# Editing a minibinder against a DinB-like protein

How does a small protein grip a surface that is greasy in one place and polar right beside it? This site on a DinB-like domain-containing protein from an unclassified Paenibacillus mixes hydrophobic side chains with a histidine cluster, charged residues and exposed backbone. A binder has to cover the greasy parts while finding partners for the polar groups it buries.

The target sequence: MMQSLTEETGDRKYSPGKWSIKEVLGHVADTERIMAYRMLCIARGDRTPLPGYDENEYMAGASFAASGLSDILKDYSAVRCSTLTLLRGIMEEAWLRTGTANNGLISARALAAIIAGHERHHIHIIQERYLSIV

The starting binder, 69 residues long: SNIDLFILDAYSVLKFIYEQDSKFLDEEDREDIENFKELKEKYEEYRKTGDPKIRDRIIELADILFESL

Predicted complex (target, then binder):
Amino acid sequence: MMQSLTEETGDRKYSPGKWSIKEVLGHVADTERIMAYRMLCIARGDRTPLPGYDENEYMAGASFAASGLSDILKDYSAVRCSTLTLLRGIMEEAWLRTGTANNGLISARALAAIIAGHERHHIHIIQERYLSIV
Amino acid sequence: SNIDLFILDAYSVLKFIYEQDSKFLDEEDREDIENFKELKEKYEEYRKTGDPKIRDRIIELADILFESL
Repeated sequence: MMQSLTEETGDRKYSPGKWSIKEVLGHVADTERIMAYRMLCIARGDRTPLPGYDENEYMAGASFAASGLSDILKDYSAVRCSTLTLLRGIMEEAWLRTGTANNGLISARALAAIIAGHERHHIHIIQERYLSIV
Repeated sequence: SNIDLFILDAYSVLKFIYEQDSKFLDEEDREDIENFKELKEKYEEYRKTGDPKIRDRIIELADILFESL
């Protein structure tokens, strides 16, 4: 699906006020970086409470609309590679450790599941709302 | 217990999608939004009571919501 996207399609919005496909993909990559950081901390046993963040402030601070789709996808892939190498180093007991993020109790394992589920959620939206309107 | 950790993990994922990441939810997501609202209420009640009937409802709602992702 990602390989079928073009630079023109990357600028597509399905409704006024919604993010473009490029902005959604940038958001997914940003989210994965943050969740992977939380996963690292908790898996390492760091119990320091981790802050929340505002995805709208992150989007406003980014320039995904001015970026090329290929650059966004390159970053997306690099983030995933980093996540996968982190996963390989986490031992069974470390996956079950918990900490606090955005004032909520969470396990390292749940953060890995969030990365996967969040991507699936947005891929589903892109397929159904951005690409199916044709 | 193992079931309680599973429930915490499932709730954590769905809470992120339906609360933190909710800007992308529209009118067509109304049923899922309402199911998550019930899940959250049941989860808070389960934390206080440990009632197996509430646990079973949480699992049912989580199954529905994960199938929608």

None of these binders has been made or tested, and all structures and binding effects are computed. A script chooses the edits, applying each set to the best binder so far, called the working design.

## K23Y

Assume K23Y were introduced. Is binding predicted to drop? No, it is predicted to stay level. The binder's loop residue K23 rests against target W19. Tyrosine keeps that contact, adds K18 and hydrogen-bonds to the backbone of G17 and W19. Losses elsewhere, including binder D26's hydrogen bond to target Y14, may offset this. The edit is not kept.

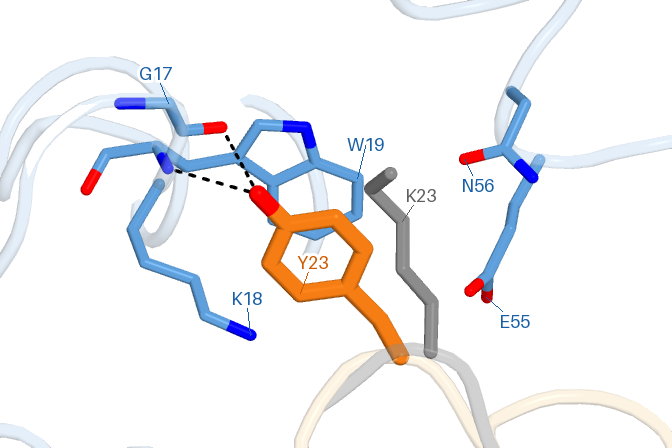
K23Y beside target G17, K18 and W19, with the old side chain gray, the new one orange and target residues blue. In every panel, a dashed line is a polar contact in that particular model; a bond that most other predictions lack is treated as absent in the text.

## D21N

Does the D21N variant show enhanced affinity over the working design? No, predicted affinity is diminished. The binder's loop residue D21 hydrogen-bonds to target H27, H118 and H122, close to the like-charged E55. Asparagine keeps those bonds and removes the repulsion, but loses packing against H118. The histidines may prefer a charged partner enough to outweigh the repulsion, and D21 stays.

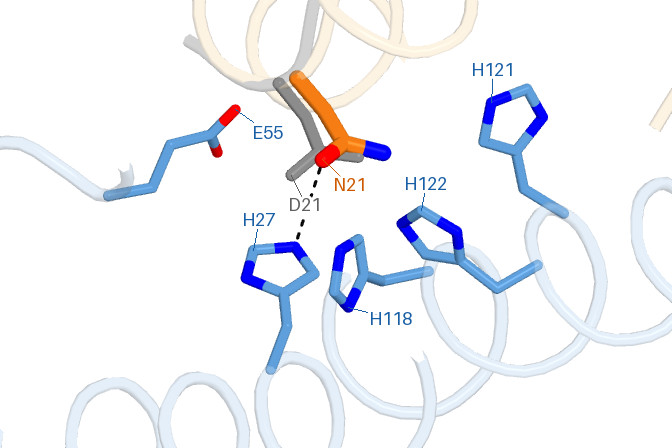
D21N among target H27, E55, H118 and H122.

## L8W+Q20E

Would L8W+Q20E bind better or worse than the working design? Neither: the prediction is about the same. On the binder's first helix, tryptophan extends position 8's reach from target L105 to T98, I106 and S107. Glutamate at 20 keeps a hydrogen bond to target N102 but loses one to the Y53 backbone, and binder L5, D9 and S12 also lose contacts. Gains and losses may cancel, and neither edit is kept.

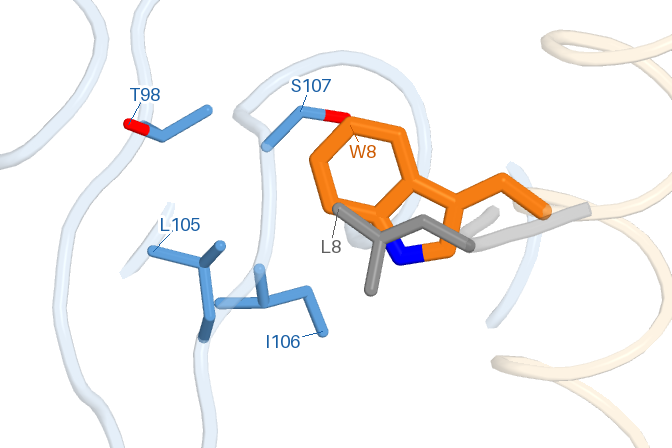
L8W beside target T98, L105, I106 and S107.

## S12N

Does S12N improve binding? Yes, in the prediction it does. Serine on the binder's first helix touches target I106. The longer asparagine keeps that contact and hydrogen-bonds to the backbone of L105, while binder I17 gains contact with target H118. Pairing an amide with a strand's exposed backbone plausibly explains the gain. S12N joins the working design.

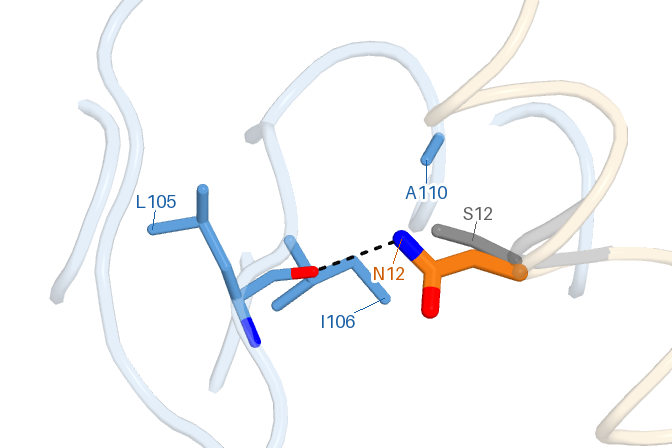
S12N beside target L105, I106 and A110.

## K23Y, with N12 in place

Would K23Y now leave the binder binding any differently? No, essentially no differently, as modelled. Here lysine already hydrogen-bonds with target G17 and K18, so tyrosine's bonds to the G17 and W19 backbone look more like an exchange than an addition. Binder D26 also loses its salt bridge to target K18. Lysine stays.

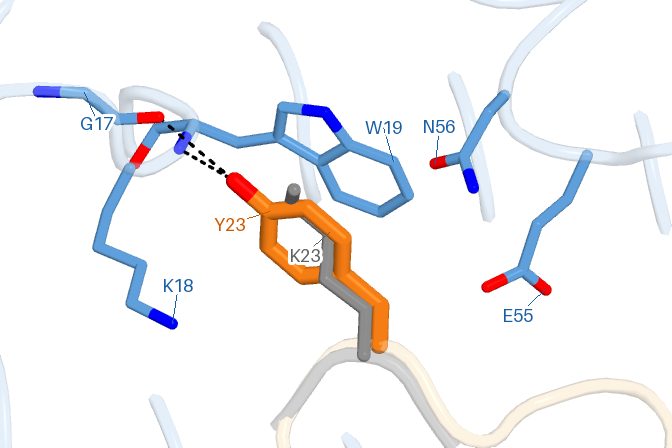
K23Y near target G17, K18 and W19.

## I17N+K23R

Assume I17N+K23R were introduced. Is binding predicted to drop? No, it is predicted to rise. Binder I17, on the first helix, lies against target H118 and H121, whereas asparagine finds no lasting partner. Arginine at 23 stays on target W19 but trades the bonds to G17 and K18 for a salt bridge with E55 and a hydrogen bond to N56. Either the new pairing or the removal of a greasy group from the histidines could help. Both edits are carried forward.

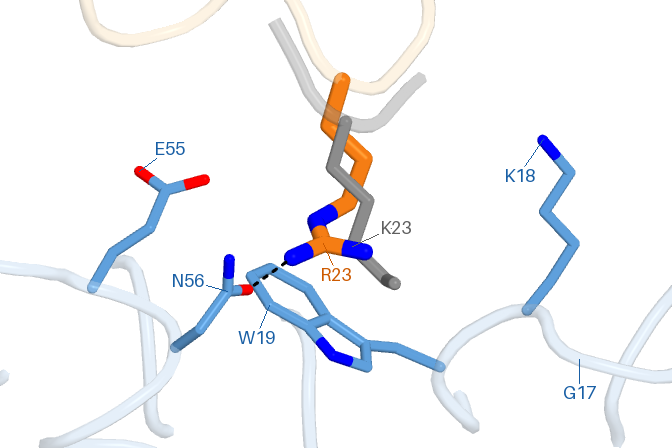
K23R among target G17, K18, W19, E55 and N56.

## L5M+R23K

Does L5M+R23K show enhanced affinity over the working design? No, predicted affinity is comparable. Methionine on the binder's first helix touches target L96, just as leucine does. Lysine at 23 gives up E55 and N56 and returns to G17 and K18, which suggests that arginine's salt bridge is dispensable. Neither edit is kept.

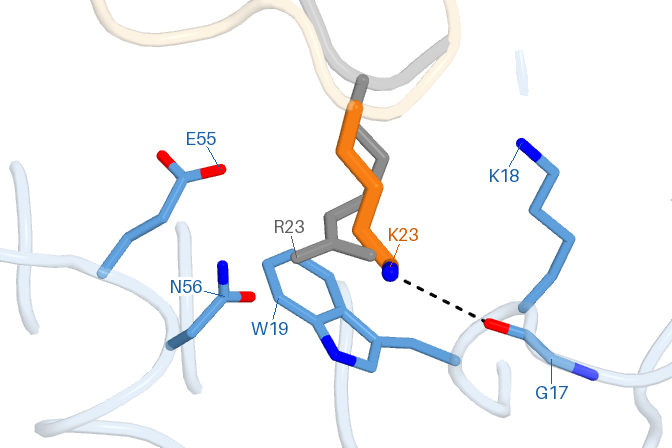
R23K among target G17, K18, W19, E55 and N56.

## N12L+F16S

Would N12L+F16S bind better or worse than the working design? Far worse, by prediction, and the binder can no longer be placed reliably on the target. Leucine cannot make N12's side-chain hydrogen bond. Serine is too small to replace F16, which reaches from the first helix to target T31, M35, I114 and H118. Either loss could matter, and both edits are dropped.

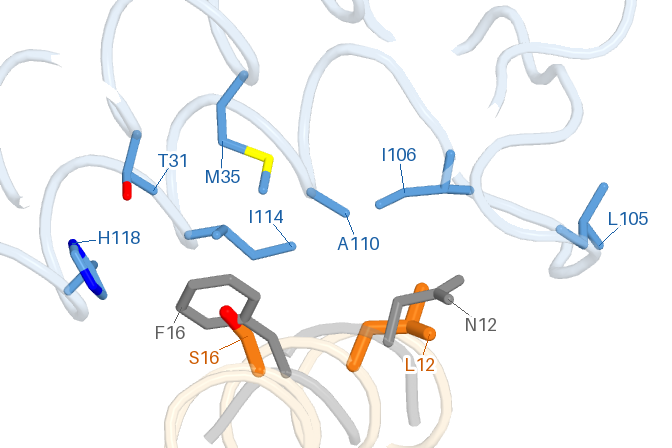
N12L+F16S with target T31, M35, L105, I106, I114 and H118.

## R23Y

Does R23Y improve binding? Yes, it is predicted to. Tyrosine gives up target E55 and N56, lies against K18 and W19, and hydrogen-bonds to the G17 and W19 backbone. These are the same contacts it makes in the variants that come out level, so they alone do not explain the gain. The binder now carries N17, and that context may matter. Y23 enters the working design.

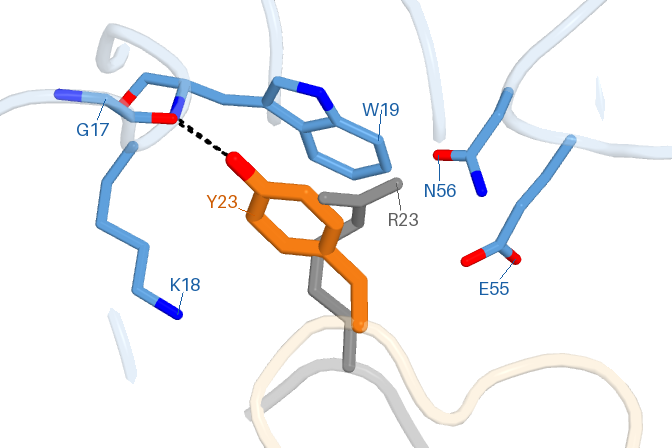
R23Y among target G17, K18, W19, E55 and N56.

## F16L+Y23R

Would F16L+Y23R leave the binder binding any differently? Yes, far more weakly in the prediction, with no trustworthy bound arrangement. The previous working design docks with R23 and differs from this variant only at position 16, which points to F16L as the main cause. Leucine is hydrophobic, but probably cannot fill the space that the ring occupies. Neither edit is kept.

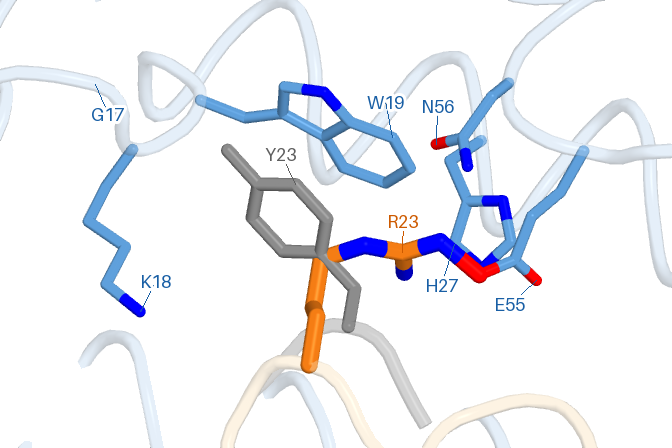
Y23R near target G17, K18, W19 and E55.

## F24L

Assume F24L were introduced. Is binding predicted to drop? Yes, and steeply. The binder's loop residue F24 nestles among target Y14, W19, V24, H122, I125 and Y130. Leucine keeps the backbone hydrogen bond to R129, but of that pocket it reaches only H122 and I125. The pocket appears to need a broad ring, and F24 stays.

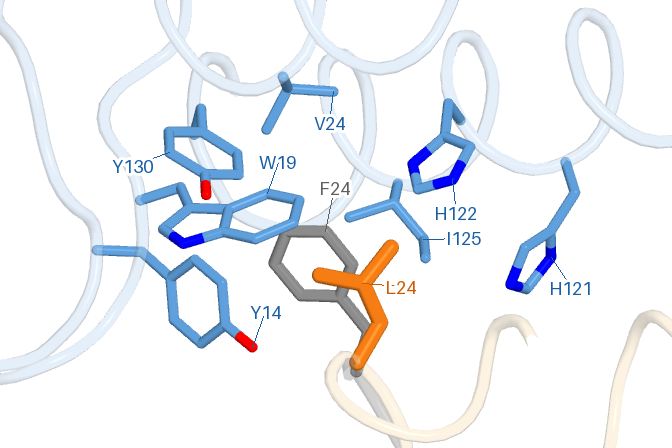
F24L among target Y14, W19, V24, H122, I125 and Y130.

## N12I

Does N12I show enhanced affinity over the working design? No, predicted affinity is greatly diminished. Isoleucine touches target L105, I106 and A110 but loses the hydrogen bond to the L105 backbone, and binder L5 slips off target L96. A branched, greasy group probably crowds this spot while leaving the backbone unpaired. N12 is retained.

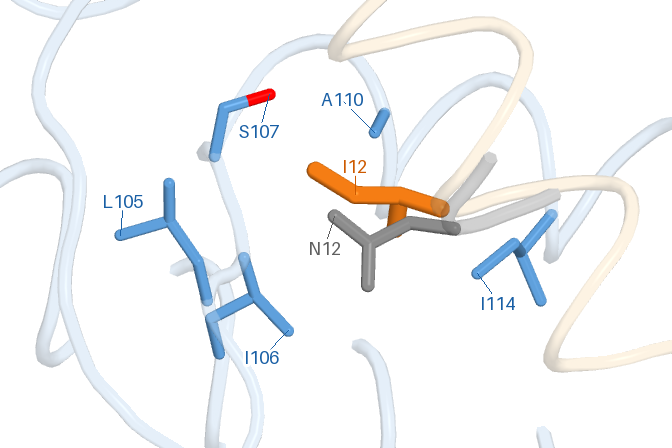
N12I beside target L105, I106 and A110.

## F16Y+D21E

Would F16Y+D21E bind better or worse than the working design? The prediction is far worse. Tyrosine at 16 gains a hydrogen bond to target H118 but loses contact with T31. Glutamate at 21 keeps the histidine hydrogen bonds, remains near E55 and loses packing against H122. Both edits enlarge side chains in what may be tight spaces, but their effects cannot be separated. Both are dropped.

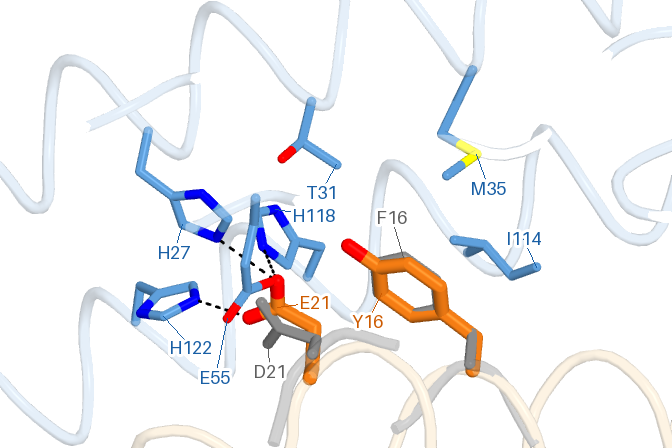
F16Y+D21E with target H27, T31, M35, I114, H118 and H122.

## Q20K+D26N

Does Q20K+D26N improve binding? No, it is predicted to be roughly neutral. Lysine at 20 preserves glutamine's contacts with target Y53 and adds a salt bridge to E55. In the binder's loop, asparagine at 26 gives up a salt bridge and only grazes target R129. One ion pair may simply replace the other, and neither edit is kept.

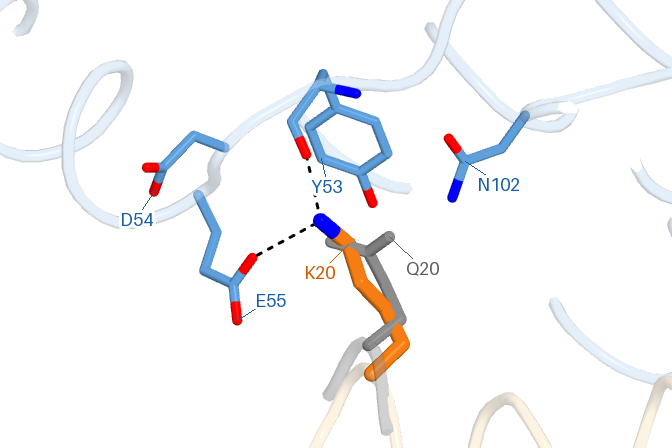
Q20K near target Y53, D54 and E55.

## L5K

Would L5K leave the binder binding any differently? No, essentially no differently, as computed. Leucine's contact with target L96 disappears, and lysine just brushes R109. This contact near the start of the binder's helix seems to contribute little. The working design is unchanged.

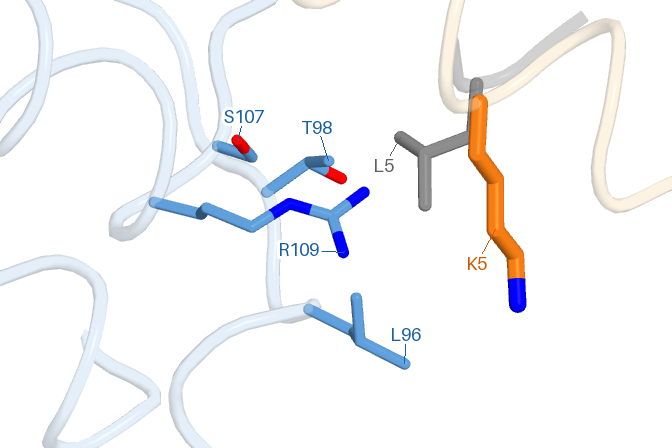
L5K near target L96 and R109.

## Q20Y+F24D

Assume Q20Y+F24D were introduced. Is binding predicted to drop? Yes, by a wide margin. Tyrosine at 20 stays against target Y53 and hydrogen-bonds to it and to the E55 backbone. Aspartate at 24 touches only I125, and binder Y23 loses its bond to target G17. Given the F24L result, vacating the aromatic pocket is the likely cause, though Q20Y is never tried alone. Both edits are dropped.

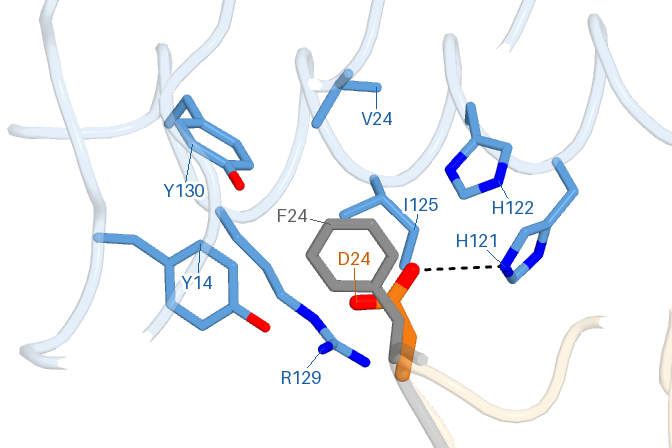
F24D among target Y14, V24, H122, I125, R129 and Y130.

## What this target wants

The best design is S12N+I17N+K23Y. It is predicted to bind far better than the starting binder, with a confidently modelled interface.

Its sequence: SNIDLFILDAYNVLKFNYEQDSYFLDEEDREDIENFKELKEKYEEYRKTGDPKIRDRIIELADILFESL

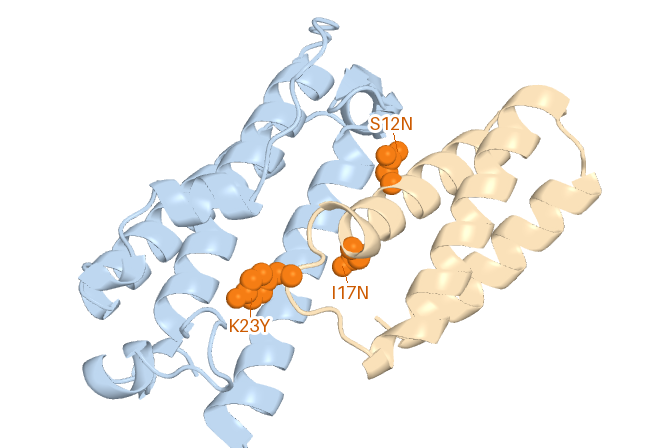
The final complex, with the target pale blue, the binder pale orange and side chains that differ from the start as orange spheres.

The predictions favor phenylalanine at binder positions 16 and 24, one against the target's helices around M35 and I114, the other in the pocket lined by W19 and I125. Between them, they favor aspartate at 21, facing the histidines. Position 12 does best with asparagine reaching the target's L105 backbone, and position 23 with tyrosine against the G17 to W19 loop, at least when position 17 is asparagine.

Binder D9 pairs with target S107 and R109, but is never varied. Position 5 looks tolerant, and 8, 20 and 26 may be too, though they change only in paired edits. The predictions argue against shrinking either phenylalanine, neutralizing D21 or putting a branched hydrophobic residue at 12, even one that touches more of the target.